# Mutating a nanobody against a nucleoid-associated protein

The target, a nucleoid-associated protein from Hydrogenobacter thermophilus: MNIAELIKSLKGFEGLLESLKDELRQRREMIQKDDLTIVFNGLGEVLEIKCSQDVKFGDIRNTLMELLNQAQDISRDMMMQAIKKRFGGILGF

The starting nanobody, a VHH of 126 residues: QVQLVESGGGLVQAGDSLRLSCAASGRTSSINTMAWFRQAPGKEREFVAAIDWSGGSTYYADSVRGRFTISKDNAKNTVNLRMNSLKSEDTAIYYCAANSSVIKYFGSLVSGYDYWGQGTQVTVSS

Predicted complex (target, then binder):
């Protein structure tokens, strides 16, 4: 493979990566425990934190931490599935 | 364990309305979220709508927002999907799904749902 062919391949890969990121950014996912709700996207960006009642932060901080960590796990799974969808034929999936 | 049974599918004309129902049985007290998915021939199963079983909040895929309405009847352990303004693109097998994990999930991932029905066919002719 000459250098021009390599550059073309890398630019193609950048386009696929940007399309993947755009898809994940547009996804909306929601999880809830107790009175707390977290809305986030496939990049793991937290978009909204909702609480159904007035509560002190000290009373909810452990639940909030649990939900934030779960949101990261879910975002990772979304990314893996989106990668499989776009590259599954190439990777033999 | 939870069992889900869909009903209400059939053949309709484009522009018609149709109402699907999903009856839940078994250990239904563990259900946190109910959802509808659909699968057209040759395509992957895709999210349609979800409802919080206790709170009633609803979530929709962009392709059905404004046309479909998910609702629940906790006394009957049922979830319904009212489908208005049907298009040929809505032709699919529609599946009912339930999430029962400690953290409620209202999302589009198939892996986020623990229980699945056998599906009901909806065919929309032009």
């Amino acid at each position: 493979m000459n250098i021009a062919e390599l550059i073309k391949s890398l630019k193609g890969f950048e386009g696929l990566l940007e399309s993947l990121k755009d898809e994940l950014r547009q996804r909306r996912e929601m999880i809830q425990k107790d009175d707390l709700t977290i809305v986030f996207n496939g990049l793991g960006e937290v978009l909204e934190i909702k609480c159904s009642q007035d509560v002190k932060f000290g009373d909810i901080r452990n639940t909030l931490m649990e939900l934030l960590n779960q949101a990261q796990d879910i975002s990772r799974d979304m990314m893996m599935q989106a990668i499989k969808k776009r590259f599954g034929g190439i990777l033999g999936f | 364990q939870v069992q889900l049974v869909e009903s209400g599918g059939g053949l309709v004309q484009a522009g018609d309305s149709l109402r699907l129902s999903c009856a839940a049985s078994g250990r239904t007290s563990s259900i946190n979220t109910m959802a509808w998915f659909r699968q057209a021939p040759g395509k992957e199963r895709e999210f349609v709508a979800a409802i919080d079983w206790s709170g009633g909040s609803t979530y929709y895929a962009d392709s059905v927002r404004g046309r479909f309405t998910i609702s629940k009847d906790n006394a009957k352990n049922t979830v319904n999907l009212r489908m208005n303004s049907l298009k040929s693109e809505d032709t699919a097998i529609y599946y009912c799904a339930a999430n029962s994990s400690v953290i409620k999930y209202f999302g589009s991932l198939v892996s986020g749902y623990d229980y699945w029905g056998q599906g009901t066919q909806v065919t929309v002719s032009s």

The site comprised a target strand running from E29 to K33, the preceding loop at R27 and R28, and a helical surface that included L67, Q70, I74 and M78. The nanobody met it through CDR3, its third binding loop. Residues are numbered sequentially along each chain, without an antibody numbering scheme.

All structures and outcomes here were computed, and none was measured. Each design added nanobody mutations to the best sequence so far, called the template, and was compared with it.

## Design 1: Y105→K, F106→I, L109→T

In the starting CDR3, Y105 hydrogen-bonded to target E29 and lay against I74, F106 paired its backbone with target M30, and L109 rested on target I74 and M78. They became lysine, isoleucine and threonine.

The design came out far behind in the prediction, with no reliable binding arrangement. Losing both the ring and the leucine may have uncovered the helix's hydrophobic patch, though no mutation was tested alone.

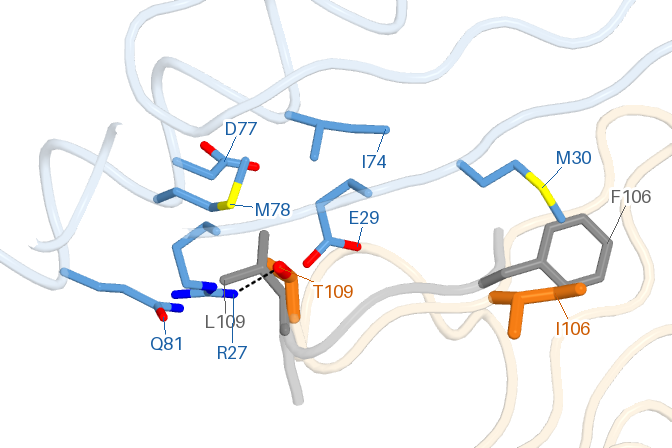
L109→T and F106→I with target E29, M30, I74 and M78, showing old side chains in gray, new ones in orange and target residues in blue. These views use one predicted model apiece and draw its polar contacts as dashes; a bond that most other predictions lack is treated as absent in the text.

## Design 2: I103→Y, Y105→G, L109→I

I103, nestled among target I31, K33, L67 and Q70, became tyrosine. Its CDR3 neighbors Y105 and L109, which shared target I74, became glycine and isoleucine.

This combination underperformed badly in silico, and its position on the target was uncertain. Tyrosine may have crowded the isoleucine's niche, while glycine offered nothing in place of the ring.

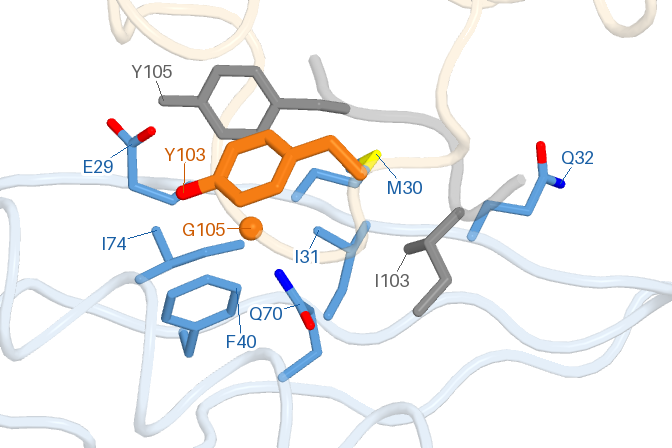
I103→Y and Y105→G, overlaid on the template's pose, with target E29, I31, Q70 and I74.

## Design 3: N99→Q, F106→L, G112→V

F106, which lay against target M30, became leucine. N99 and G112, CDR3 residues without lasting target contacts, became glutamine and valine.

The design came out ahead in the prediction and became the template. L106 kept both the backbone hydrogen bond and the packing with M30, so a ring appeared unnecessary there. V112 grazed target I74, while Q99 made no persistent contact. Nanobody Y105 gained packing against target E29, and S108 lost a hydrogen bond to target R27. Extra hydrophobic cover on the helix may have helped, but the credit could not be divided.

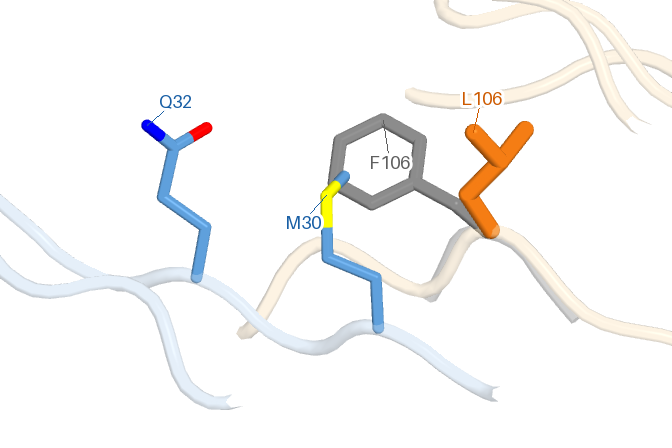
F106→L beside target M30 and Q32.

## Design 4: Y59→K, L109→W

In the new template, Y59 of CDR2 hydrogen-bonded to the backbone of target R28, and L109 sat against target I74, D77 and M78. They became lysine and tryptophan.

The pair underperformed heavily in silico and could not be placed dependably. Lysine may have been repelled by the target's arginines, or tryptophan may have been too bulky against the helix.

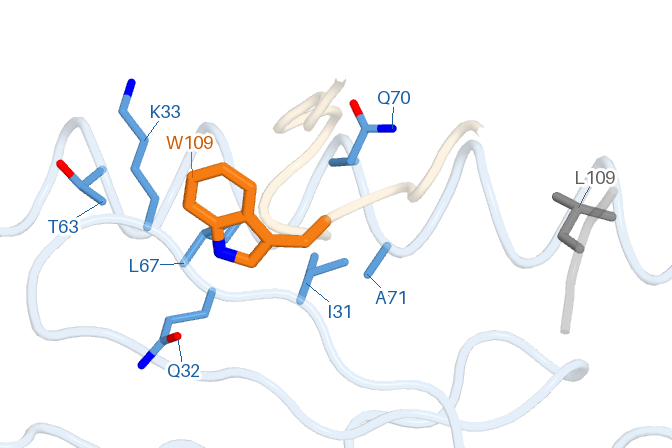
L109→W, overlaid on the template's pose, with target I31, K33, L67 and Q70.

## Design 5: V110→S

V110 in CDR3 had no consistent contact with the target. It was replaced by serine.

This single mutation outperformed the template in silico and was carried forward. S110 only brushed target Q81, too little to explain the gain. A small polar residue may have suited the loop's shape or its exposure to water.

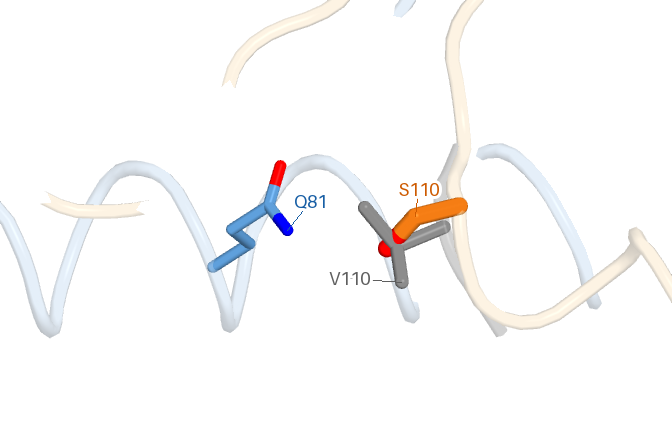
V110→S near target Q81.

## Design 6: Y105→R, S111→E

Y105, now lying against target E29, I31 and I74 while hydrogen-bonding to E29, became arginine. S111, in faint contact with target D77, became glutamate.

The prediction put this design far behind, without a settled complex. Arginine could in principle pair with E29, but it may have replaced the ring's packing poorly. Glutamate also risked repulsion from D77.

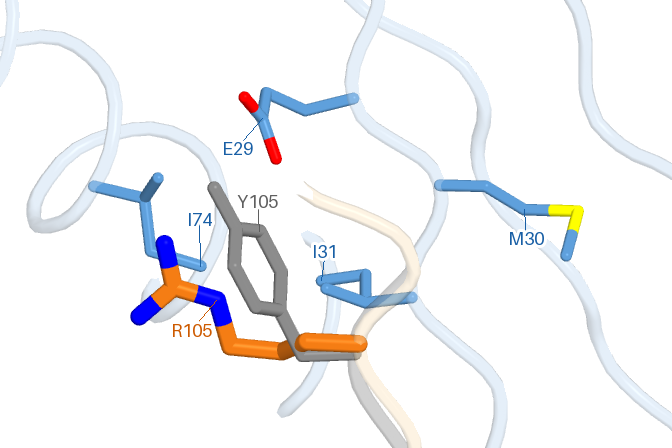
Y105→R with target E29, M30, I31 and I74.

## Design 7: K104→Y, S108→P, S110→R

In CDR3, K104 paired its backbone with target Q32 and made a further hydrogen bond to it. S108 hydrogen-bonded to target E29 through backbone and side chain, and S110 skimmed target Q81. They became tyrosine, proline and arginine.

The design underperformed by a wide margin in silico, and no trustworthy pose emerged. Proline has neither a backbone NH nor a hydroxyl, making lost bonds to E29 one plausible cause.

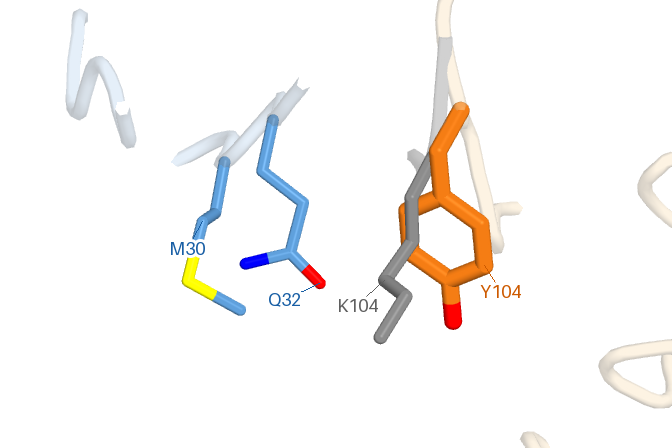
K104→Y beside target M30 and Q32.

## Design 8: L106→K, S108→T

L106, paired with target M30, became lysine, and S108, bonded to target E29, became threonine.

Together they came out far behind in the prediction, leaving the binding geometry unresolved. A charged residue may have been a poor neighbor for methionine. Threonine kept a hydroxyl, but its added methyl could have disturbed the approach to E29.

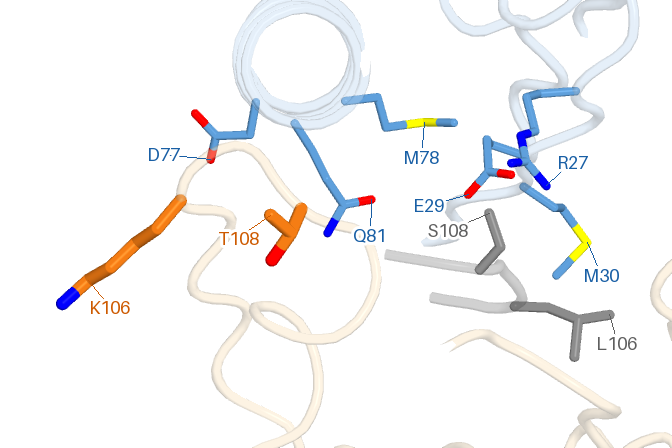
S108→T and L106→K, overlaid on the template's pose, with target R27, E29 and M30.

## Design 9: Y59→D, L109→F, S110→T

Y59, which leaned on target R28 and bonded to its backbone, became aspartate. L109, on target I74, D77 and M78, became phenylalanine, and S110, at the edge of target Q81, became threonine.

The design underperformed in silico. Neither D59 nor T110 held a target contact, and F109 traded I74 for Q81. Nanobody E44 gained a salt bridge with target K85, and S108 recovered its bond to target R27. These gains apparently failed to offset the losses.

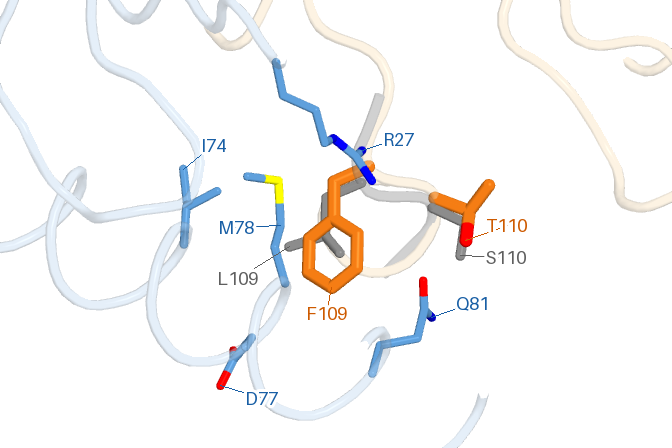
L109→F and S110→T with target I74, D77, M78 and Q81.

## Design 10: S111→L

S111, the CDR3 serine that just reached target D77, became leucine.

That change alone left the design far behind in the prediction, with no dependable placement. So light a contact did not explain the loss. Serine may have supported the loop's conformation, or leucine may have fitted poorly beside the aspartate.

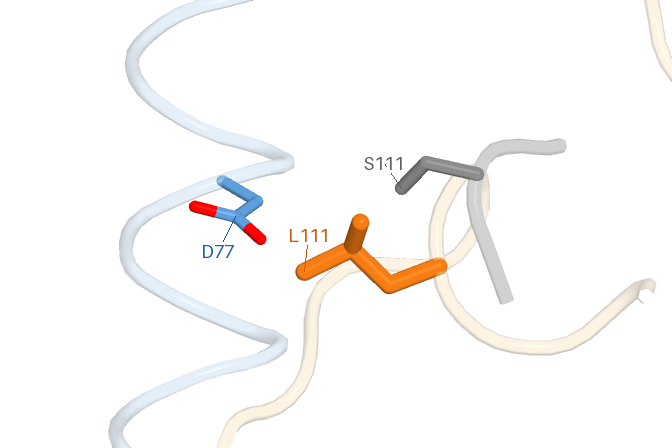
S111→L, overlaid on the template's pose, near target D77.

## Design 11: Y59→T

Y59, the CDR2 residue that touched target R28 and bonded to its backbone, became threonine.

The mutant came out behind in the prediction. T59 made no lasting target contact, suggesting that a hydroxyl needed tyrosine's long reach to be useful here. The same lost contact may have contributed in design 9.

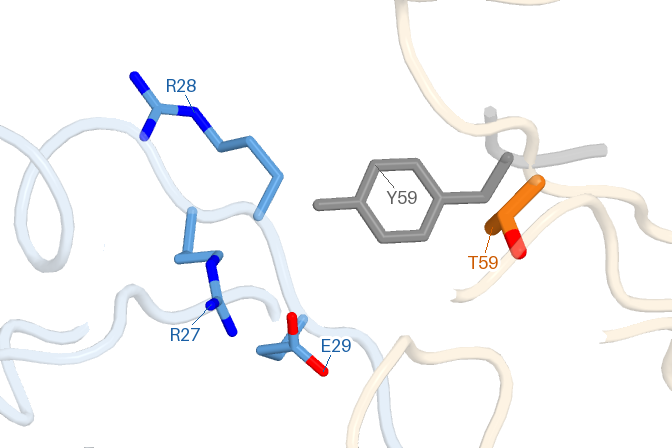
Y59→T with target R27, R28 and E29.

## Design 12: Y59→W, I103→N, Y105→F

Y59, against target R28, became tryptophan. I103, surrounded by target I31, K33, E66, L67 and Q70, became asparagine. Y105, bonded to target E29, became phenylalanine.

In silico the design underperformed severely and yielded no credible docking arrangement. Both tyrosine hydroxyls were gone and a polar amide faced a partly hydrophobic niche, any of which could have mattered.

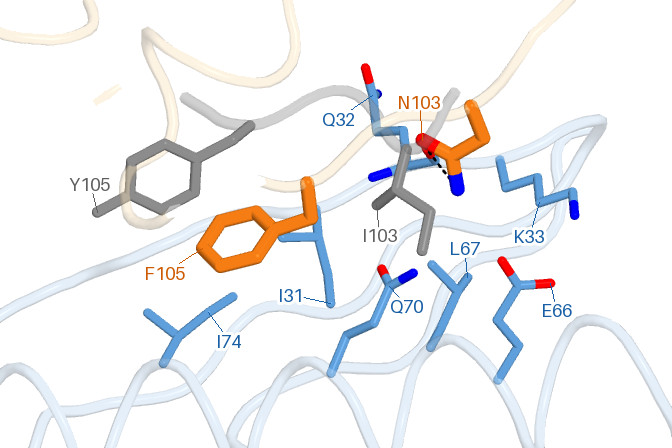
I103→N and Y105→F with target I31, K33, L67, Q70 and I74.

## Design 13: S110→F

S110, in marginal contact with target Q81, became phenylalanine.

The design fell far behind in the prediction, and its pose was unreliable. With serine also preferred over valine, this position seemed to favor a small polar side chain, although the contacts did not show why.

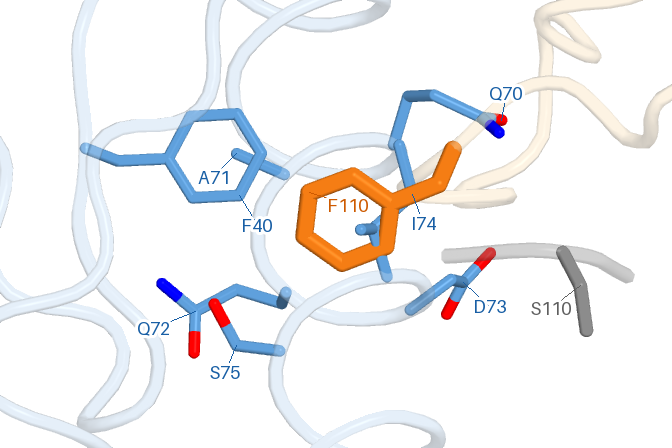
S110→F, overlaid on the template's pose, with target F40, Q70 and I74.

## Design 14: K104→W, S111→P

K104, hydrogen-bonded to target Q32, became tryptophan, and S111, near target D77, became proline.

This pair greatly underperformed the template in silico, with no well-defined complex. Tryptophan may have disrupted the fit against Q32, or proline may have bent the loop unfavorably.

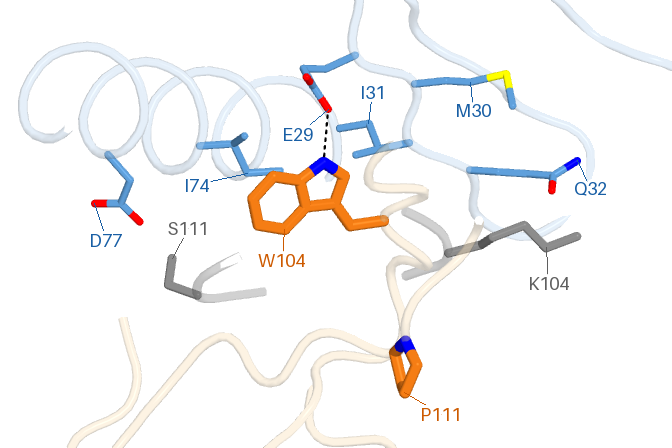
K104→W and S111→P with target M30, Q32, I74 and D77.

## Design 15: S54→K, V102→G

S54 in CDR2, which had no regular target contact, became lysine. V102 in CDR3, which now only skirted target Q32 and K33, became glycine.

The design came out ahead in the prediction and took over as the template. Neither new residue held a target contact, so the interface offered no direct explanation. Glycine might have let neighboring I103 settle more easily, but its effect was not separated from that of K54.

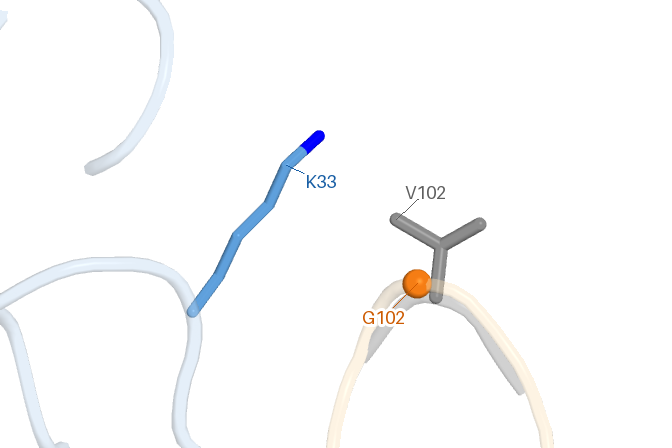
V102→G near target K33.

## Design 16: L109→P, S111→A

L109, now spanning target I74, D77, M78 and Q81, became proline. S111, still lightly touching target D77, became alanine.

The result lay far behind in the prediction, with the nanobody's placement in doubt. Proline probably sacrificed packing and constrained the backbone, which left the effect of alanine unknown.

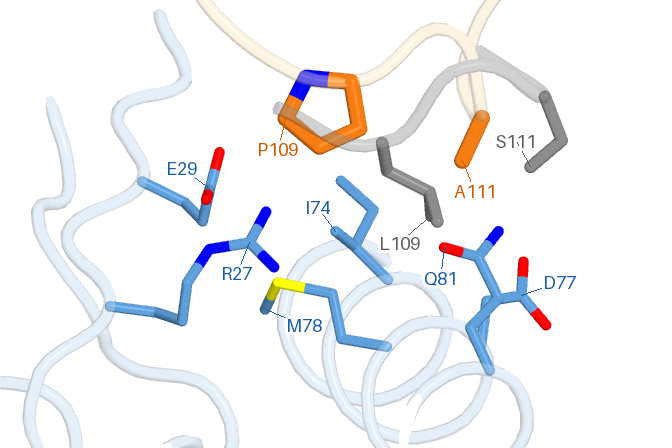
L109→P and S111→A with target I74, D77, M78 and Q81.

## Design 17: I103→L, Y105→F, L106→F

I103, in its niche around target I31 and L67, became leucine. Y105, on target E29, I31 and I74, and L106, on target M30, both became phenylalanine.

The design underperformed sharply in silico. L103 kept target I31 and L67 but lost K33, E66 and Q70. F105 lost I31 and the hydrogen bond to E29, and nanobody Y59 let go of target R28. F106 preserved the M30 contacts, so suspicion fell mainly on isoleucine's lost shape and tyrosine's lost hydroxyl.

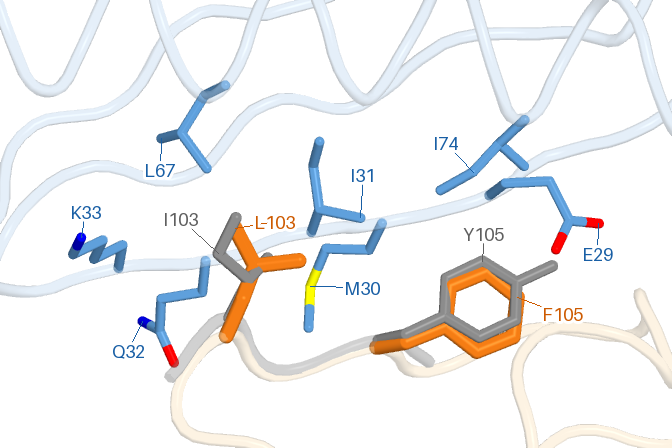
I103→L and Y105→F with target E29, I31, K33, L67 and I74.

## Design 18: I103→G, G107→D

I103, wedged between the target's strand and helix, became glycine. G107, a CDR3 residue that grazed target E29, became aspartate.

The design came out far behind in the prediction and had no convincing pose. Glycine presumably emptied the niche, while aspartate would have brought negative charge close to E29.

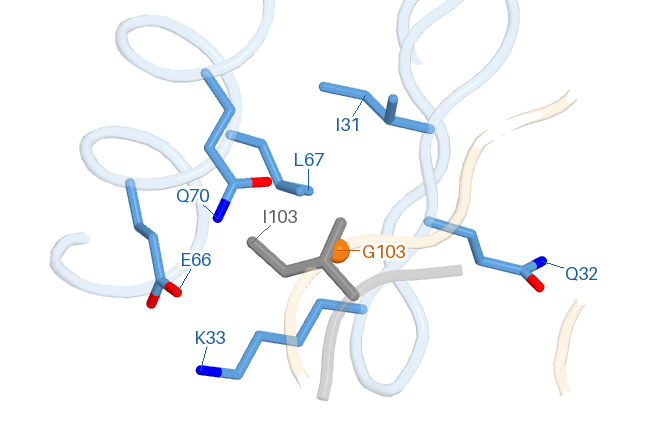
I103→G with target I31, K33, E66, L67 and Q70.

## What this target wants from a binder

The best sequence was design 15: QVQLVESGGGLVQAGDSLRLSCAASGRTSSINTMAWFRQAPGKEREFVAAIDWKGGSTYYADSVRGRFTISKDNAKNTVNLRMNSLKSEDTAIYYCAAQSSGIKYLGSLSSVYDYWGQGTQVTVSS

It carried S54→K, N99→Q, V102→G, F106→L, V110→S and G112→V. It came out far ahead of the starting nanobody in the prediction, with a confidently modelled interface.

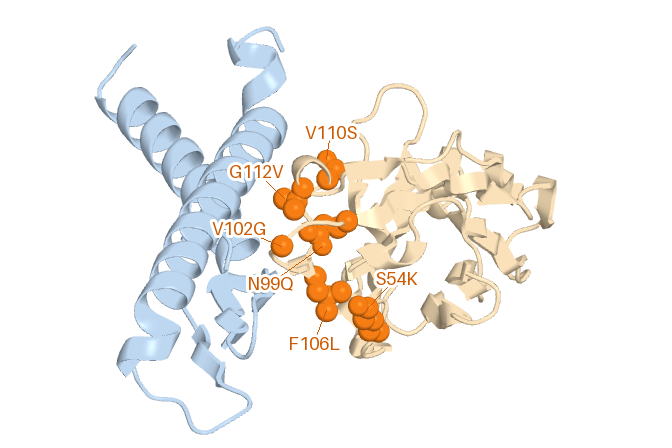
The whole final complex, with the target in pale blue, the nanobody in pale orange and side chains that differ from the start as orange spheres.

The predictions favored a CDR3 that paired with the target's strand while covering the neighboring helix. Nanobody K104 and L106 supplied backbone bonds to target Q32 and M30, and the hydroxyls of Y105 and S108 engaged target E29. Branched hydrophobic side chains did much of the packing: I103 against target I31 and L67, L109 against I74 and M78, and V112 against I74. Outside CDR3, Y59 reached target R28 and E29, and framework E44 formed a salt bridge with target K84.

The predictions also favored serine at nanobody positions 110 and 111 over large hydrophobic residues, and tyrosine at 59 over a short side chain. Every design that altered I103, K104, Y105, G107, S108 or L109 fell behind, although always with other mutations present. The gains came from keeping that core, retaining a hydrophobic residue at 106, and adjusting positions that made little direct contact.